Interviewer: How does a binder cover exposed hydrophobic side chains while satisfying the charges around them? That is the problem at this largely helical site on an RNA polymerase sigma-70 region 2 domain-containing protein from Micromonospora.

The target is: MPVSPVYVVPGPESANDLVKRVADRDRAAFGRLYRRLVRVVFIQVCEIVGRPSVAVAVTRAVFVEVWQLAPRCAVGQVDGLAWVAAIADRRAAERLREIDGPPRPSAPDTTSSSVAN

The starting nanobody is: DVQLVESGGGLVQPGGSLRLSCAASGDISRILRMGWYRQAPGKQRELVATIYSSGFIRYADSVKGRFTISRDNAKNTVYLQMNSLRPEDTAVYYCNAWKILRSGDIDDYWGQGTLVTVSS

This is the structural model for those sequences.
Amino acid sequence: MPVSPVYVVPGPESANDLVKRVADRDRAAFGRLYRRLVRVVFIQVCEIVGRPSVAVAVTRAVFVEVWQLAPRCAVGQVDGLAWVAAIADRRAAERLREIDGPPRPSAPDTTSSSVAN
Amino acid sequence: DVQLVESGGGLVQPGGSLRLSCAASGDISRILRMGWYRQAPGKQRELVATIYSSGFIRYADSVKGRFTISRDNAKNTVYLQMNSLRPEDTAVYYCNAWKILRSGDIDDYWGQGTLVTVSS
Repeated sequence: MPVSPVYVVPGPESANDLVKRVADRDRAAFGRLYRRLVRVVFIQVCEIVGRPSVAVAVTRAVFVEVWQLAPRCAVGQVDGLAWVAAIADRRAAERLREIDGPPRPSAPDTTSSSVAN
Repeated sequence: DVQLVESGGGLVQPGGSLRLSCAASGDISRILRMGWYRQAPGKQRELVATIYSSGFIRYADSVKGRFTISRDNAKNTVYLQMNSLRPEDTAVYYCNAWKILRSGDIDDYWGQGTLVTVSS
């Protein structure tokens, strides 16, 4: 409802304030938090997992978790930007372990000439 | 802002060891990653090792098994233990940090560098 005049004065809209609103299910606040952080989350995730398609999926999962867990975040004792970044680190590391960690299942199909052309 | 201070460089014989330190100070909240790059004369700066706030660690292939990166969170200091040094490791070693700004952008911070010379 805030149809401001033609200019926006950037107030101190902290990530903490946004997380508190997300905890109250404010979808517009979630959208603003997402737009503010999606690039840095993707860059961070890409550096960890190495593949852009994997990084897109992990980045999406990060923000799903942010939406789901915001009511449990101890905002005021934890920096909201650091909180989101910690989720990104953890999910990216978990996804990388899934790719690299478990013993690879036996590959039943031979890979000789997987480049069958 | 963030200041990074390296120490521990010097002259060492092949096969020797050195330990580099990088202490971060200033507004060190929201540092996402710290690490080491190196630049040999006439070459481009290259990644050596990084450590993320999650504890995930990445090494350049040329140093795997010989170098170990670690972090002391209480001191906001990152270490590079360099073992089995080779003349090819001779370079200026730079500490680097990524910080997320309030805007949501990433900012890079660099130390002044510390020279490591490996020669007989």

Designer: Every structure and binding outcome here is computed, and none is measured. Numbering is sequential along each chain, with no antibody scheme. Each trial mutates the reference, meaning the best nanobody so far.

Interviewer: What about arginine 30 to methionine in CDR1, with arginine 58 to glutamine in CDR2?

Designer: Arg30 touches target Leu81 and forms a salt bridge with Asp79, while Arg58 hydrogen-bonds to the target's Glu47 backbone. The variant ranks lower and cannot be placed reliably. Losing those polar links may matter, but neither mutation is isolated.

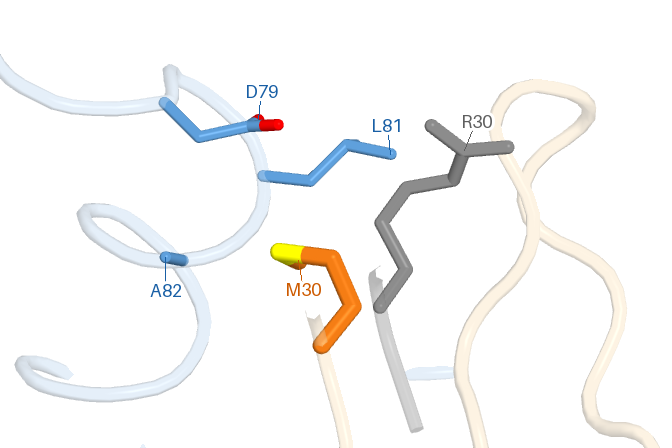
Arginine 30 to methionine near Asp79, Leu81 and Ala82, with the old side chain gray, the new orange and target residues blue. Each close-up shows one of several predicted models, with close polar atoms joined by dashes; the text follows the consensus of the predictions, so the two can differ.

Interviewer: And arginine 30 to asparagine, at that same salt bridge?

Designer: It ranks about level, so the reference stays. Asn30 only grazes target Arg36 and Leu81, and the pose shifts. The bridge appears dispensable.

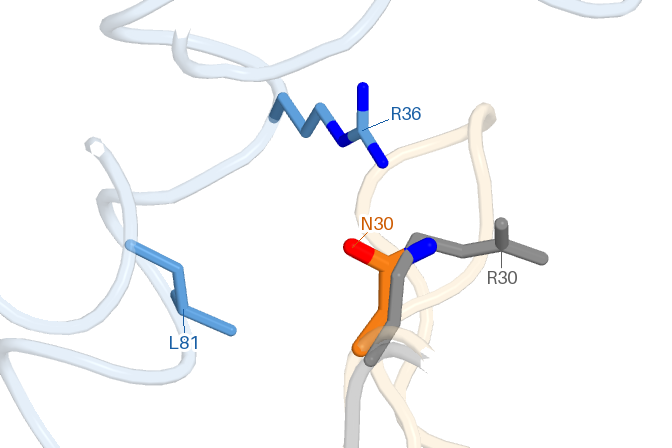
Arginine 30 to asparagine near target Arg36 and Leu81, with the old binder overlaid on the new pose.

Interviewer: Serine 53 to methionine, in CDR2?

Designer: Ser53 hydrogen-bonds to target Asp89. The variant is a better predicted binder and becomes the reference. Met53 keeps a backbone hydrogen bond with Asp89 and lies against target Ala85 and Ala86, probably covering nonpolar surface that serine cannot reach.

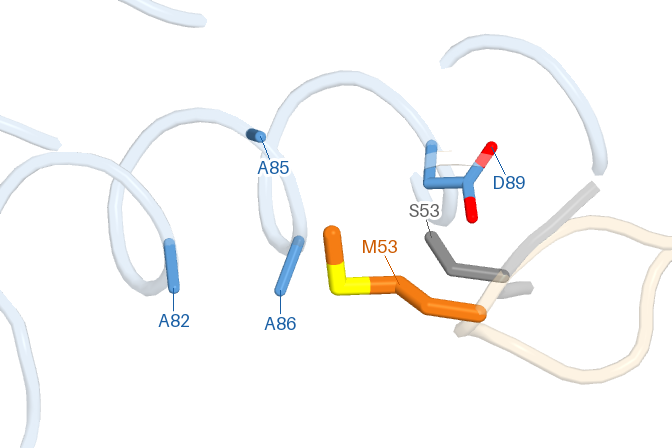
Serine 53 to methionine near target Ala85, Ala86 and Asp89.

Interviewer: Leucine 32 to histidine in CDR1, with isoleucine 100 to tyrosine in CDR3?

Designer: Leu32 skims target Val40, Gln44 and Ala85, and Ile100 rests on target Val40 and Leu81. The pair comes out behind in the prediction. Both new residues hydrogen-bond to target Gln44, and His32 also to Asp89, while the pose shifts. Those bonds may not repay the cost of stripping water from polar groups.

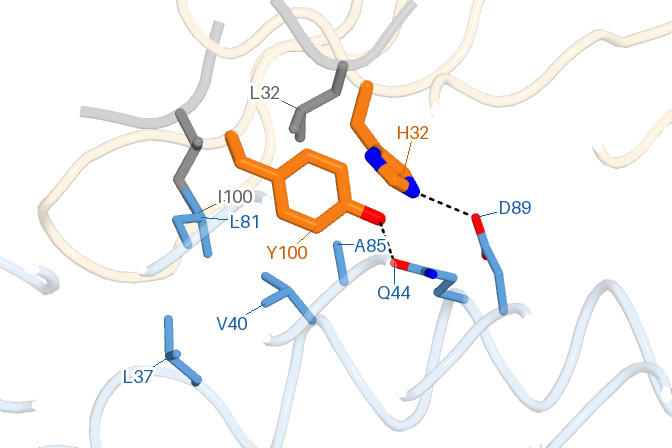
Leucine 32 to histidine and isoleucine 100 to tyrosine near target Val40, Gln44, Leu81 and Asp89.

Interviewer: Leucine 101 to isoleucine, in CDR3?

Designer: Leu101 only brushes target Leu81. The ranking is essentially unchanged, and leucine stays. Isoleucine makes the same faint contact, so branching probably matters little here.

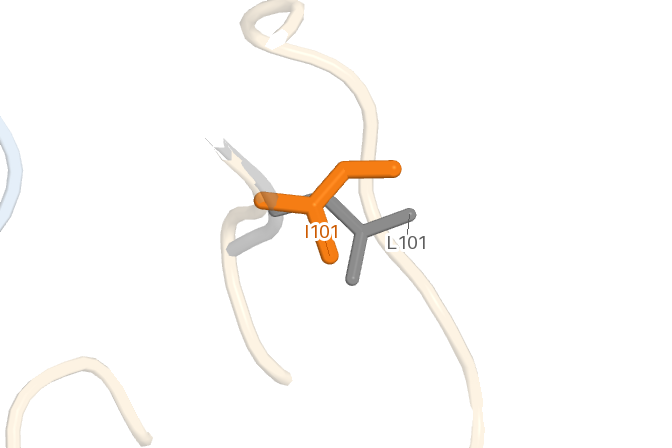
Leucine 101 to isoleucine, with no target residue near enough to draw.

Interviewer: Arginine 30 to serine, with methionine 53 back to serine?

Designer: Arg30 contacts target Asp79 and Leu81, and Met53 contacts target Ala85, Ala86 and Asp89. This is a far poorer predicted binder, with no dependable pose. Shortening both side chains plausibly removes too much packing.

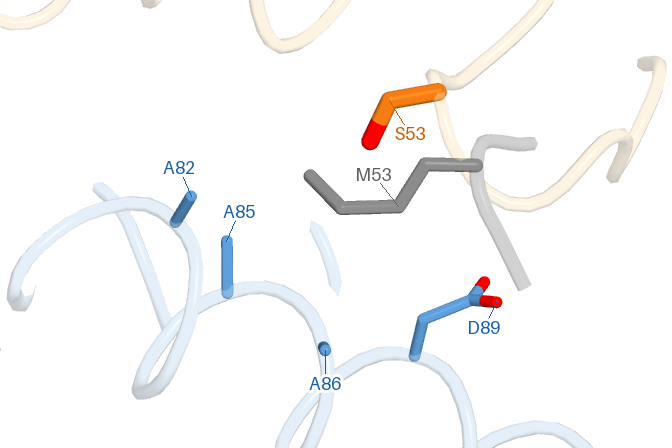
Methionine 53 to serine near target Ala85, Ala86 and Asp89.

Interviewer: Methionine 53 to threonine alone, over those same target alanines?

Designer: It is inferior by the score. Thr53 keeps only a glancing contact with target Asp89, which suggests that methionine's nonpolar reach is what helps.

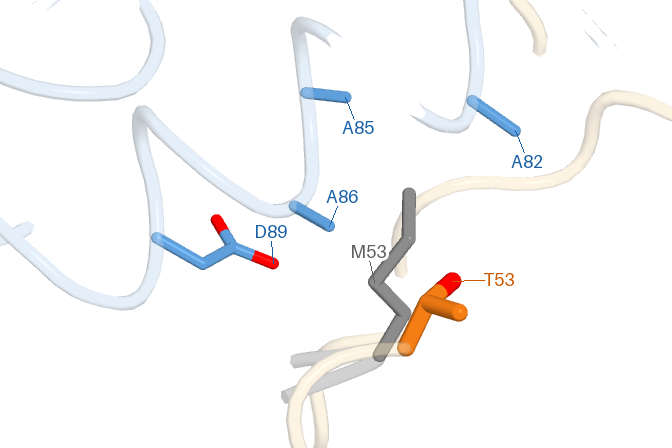
Methionine 53 to threonine near target Ala85, Ala86 and Asp89.

Interviewer: Tyrosine 52 to leucine, in CDR2?

Designer: Tyr52 hydrogen-bonds to target Glu47 and leans on Ile48. The variant ranks lower, and its pose is uncertain. Leucine lacks both ring and hydroxyl, so hydrophobicity alone seems insufficient.

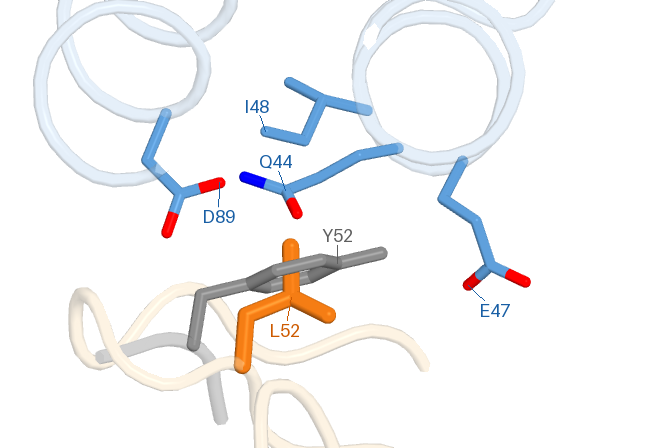
Tyrosine 52 to leucine near target Gln44, Glu47 and Ile48.

Interviewer: Arginine 30 to asparagine again, with isoleucine 106 to methionine in CDR3?

Designer: Arg30 still pairs with target Asp79, and Ile106 touches target Val40. The pair comes out ahead in the prediction, and both join Met53 in the reference. In a shifted pose, Asn30 hydrogen-bonds to Asp79, and Met106 spans target Val40 and Ile43. That extra reach may explain the gain, since asparagine alone is neutral in the starting design, but this trial does not separate them.

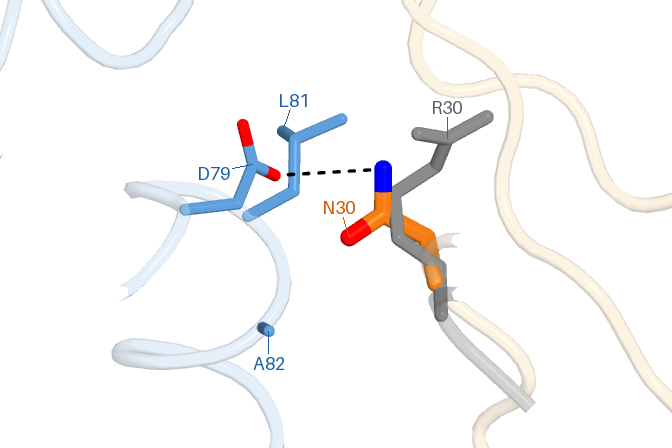
Arginine 30 to asparagine near target Asp79, Leu81 and Ala82.

Interviewer: Phenylalanine 56 to tyrosine, in CDR2?

Designer: Phe56 sits against target Ile48, Ala93 and Leu96. Tyrosine is superior by the score and is carried forward. It keeps Ile48 and Ala93 and trades Leu96 for target Asp89. A ring with a polar tip may suit this partly charged surface, though no new hydrogen bond appears.

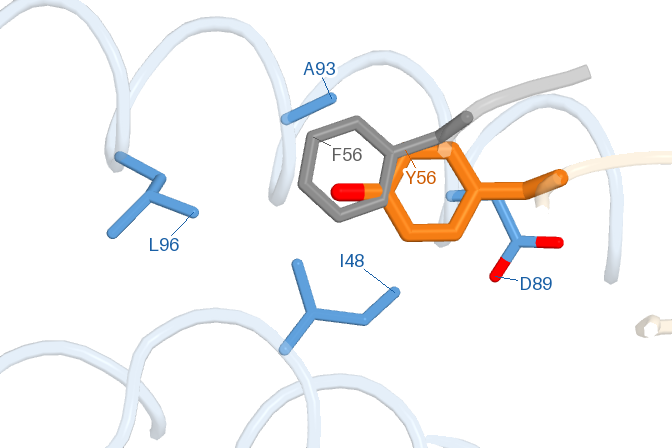
Phenylalanine 56 to tyrosine near target Ile48, Asp89, Ala93 and Leu96.

Interviewer: Isoleucine 100 to tryptophan?

Designer: Ile100 lies across target Val40 and Leu81. The variant ranks far lower. Trp100 adds target Leu37, Val41 and Ala85, but binder Leu32 loses Val40 and Leu81, and binder Met53 loses Leu81. The large ring probably gains its contacts by displacing its neighbours.

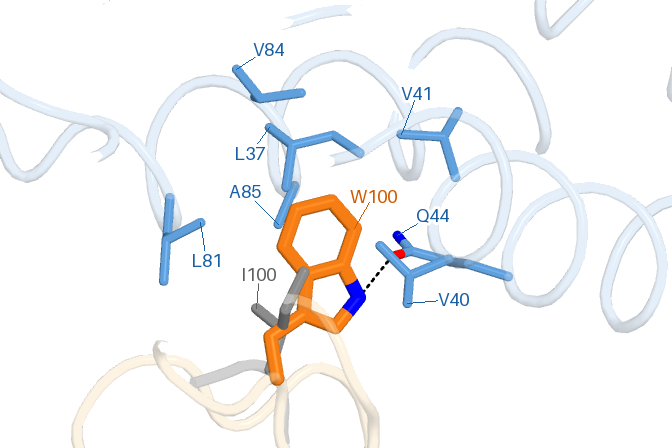
Isoleucine 100 to tryptophan near target Leu37, Val40 and Leu81, with the old binder overlaid on the new pose.

Interviewer: Isoleucine 100 to threonine, with glycine 104 to glutamate in the same loop?

Designer: Ile100 covers that Val40 and Leu81 patch, while Gly104 hardly meets target Arg36 and Arg39. The pair comes out far behind in the prediction. Thr100 keeps Leu81 but loses Val40, and Glu104 rests against Arg36. Lost hydrophobic cover is a plausible cause, though glutamate may contribute.

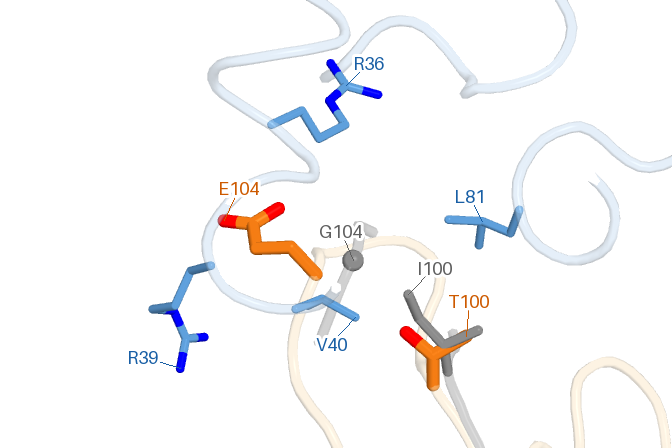
Isoleucine 100 to threonine and glycine 104 to glutamate, overlaid on the new pose near target Arg36, Val40 and Leu81.

Interviewer: Methionine 106 to leucine?

Designer: Met106 reaches target Val40 and Ile43. The leucine variant is a poorer predicted binder. Like isoleucine before it, Leu106 contacts Val40 but misses Ile43, suggesting that the longer, unbranched chain fits better.

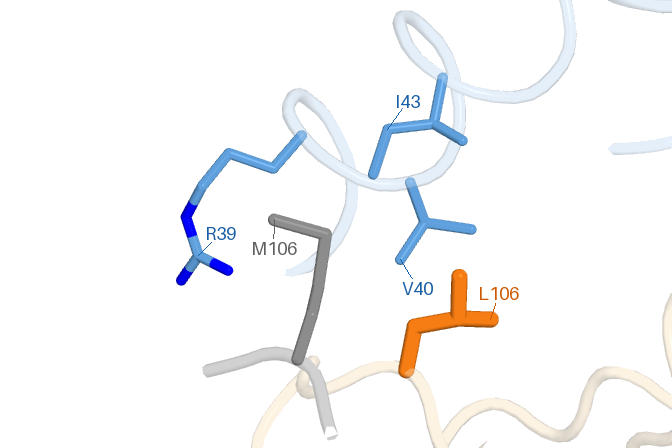
Methionine 106 to leucine near target Arg39, Val40 and Ile43.

Interviewer: Tryptophan 98 to threonine, in CDR3?

Designer: Trp98 also covers target Val40 and Ile43. The variant is far inferior by the score. Thr98 makes no lasting target contact and the pose shifts, probably because threonine is too small to fill the ring's space.

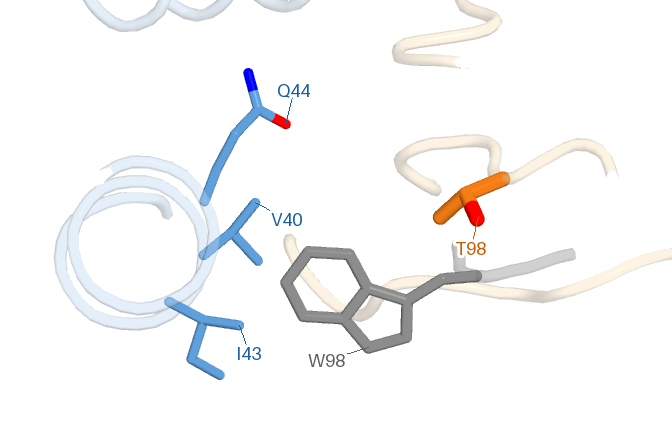
Tryptophan 98 to threonine near target Val40, Ile43 and Gln44.

Interviewer: Asparagine 30 to phenylalanine, with aspartate 105 to isoleucine in CDR3?

Designer: In the current reference, Asn30 touches target Leu81, and Asp105 grazes target Arg39. The pair ranks much lower. Phe30 meets target Asp79, Leu81 and Ala82, Ile105 has no stable partner, and the shifted pose loses several CDR2 contacts. Added bulk at 30 or lost charge at 105 could be responsible.

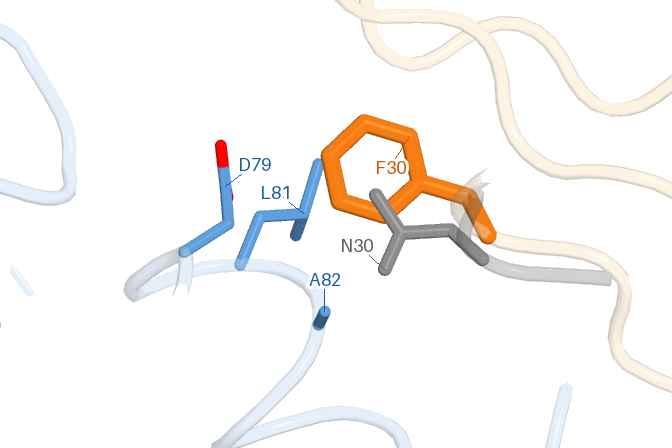
Asparagine 30 to phenylalanine, overlaid on the new pose near target Asp79, Leu81 and Ala82.

Interviewer: Glycine 104 to serine?

Designer: Gly104 sits just within reach of target Arg36 and Arg39. The prediction comes out about even, so glycine stays. Ser104 settles against Arg36, apparently too peripheral a contact to matter.

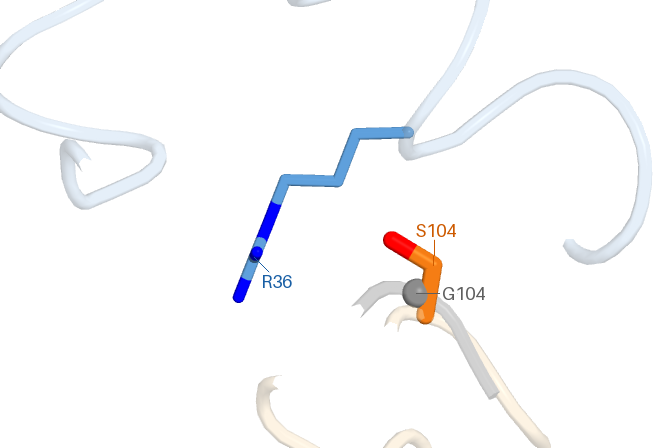
Glycine 104 to serine near target Arg36.

Interviewer: Arginine 33 to glycine, in CDR1?

Designer: Arg33 forms a salt bridge with target Glu47. The variant is a much poorer predicted binder and has no trustworthy pose. The charge pair probably anchors the interface, although glycine may also loosen the loop.

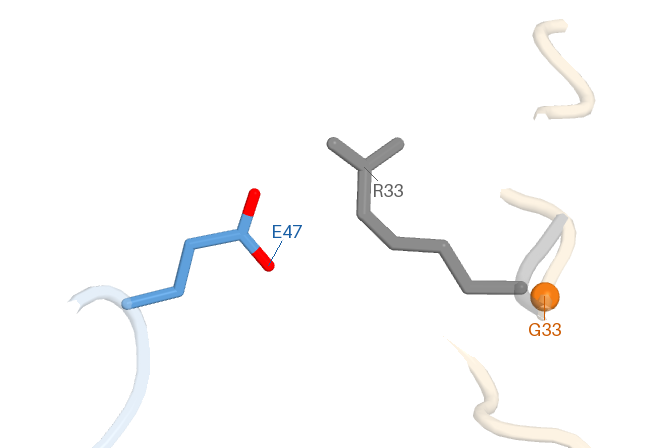
Arginine 33 to glycine near target Glu47, with the variant overlaid on the earlier pose.

Interviewer: Methionine 53 to serine, with methionine 106 to valine?

Designer: Met53 now lies on target Leu81 and Ala82, and Met106 on target Val40 and Ile43. The pair comes out far behind in the prediction, with its placement unresolved. Their shares are unknown, but the result fits the earlier losses from shortening either methionine.

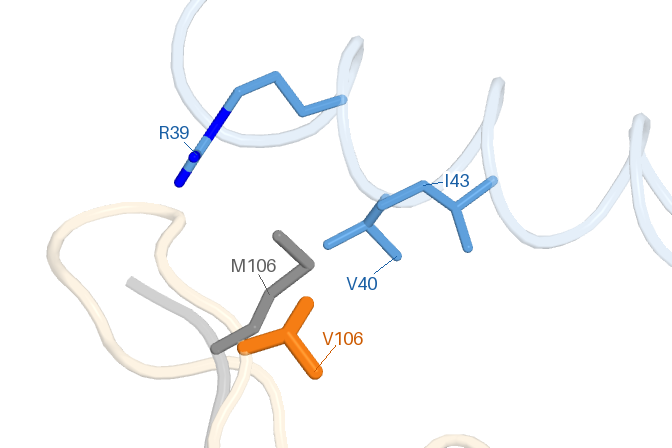
Methionine 106 to valine, overlaid on the earlier pose near target Arg39, Val40 and Ile43.

Interviewer: Which design is best overall?

Designer: It combines arginine 30 to asparagine, serine 53 to methionine, phenylalanine 56 to tyrosine and isoleucine 106 to methionine. It ranks far higher than the start, with a confidently predicted interface.

Its sequence is: DVQLVESGGGLVQPGGSLRLSCAASGDISNILRMGWYRQAPGKQRELVATIYMSGYIRYADSVKGRFTISRDNAKNTVYLQMNSLRPEDTAVYYCNAWKILRSGDMDDYWGQGTLVTVSS

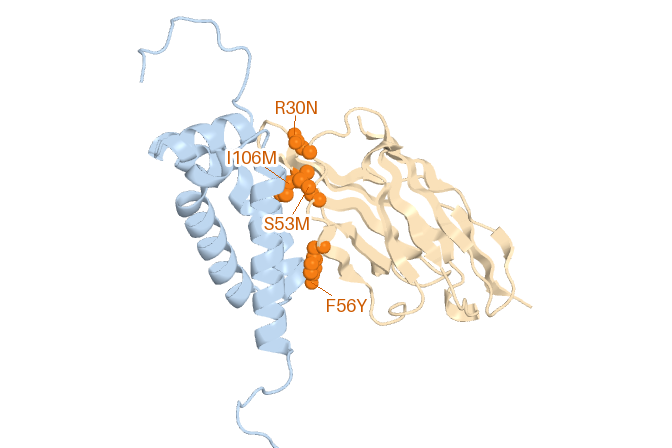
The final complex, with the target pale blue, the binder pale orange and side chains that differ from the start as orange spheres.

Interviewer: What does this target want from a binder?

Designer: The predictions favor fitted hydrophobic cover over target Val40, Ile43, Leu81 and Ala82. On the binder, that means a large ring at Trp98, a medium aliphatic chain at Ile100, and long, flexible chains at Met53 and Met106. They also favor partners for target Glu47, namely the positive charge of binder Arg33 and the hydroxyl of binder Tyr52. Binder Tyr56 supplies a polar-tipped ring beside target Ile48 and Asp89.

Binder positions 101 and 104 tolerate the modest changes tried singly. The predictions argue against shortening the methionines, shrinking Trp98, removing Arg33 or enlarging Ile100 to tryptophan. Extra contacts seem to help little when they come at the expense of neighbouring packing.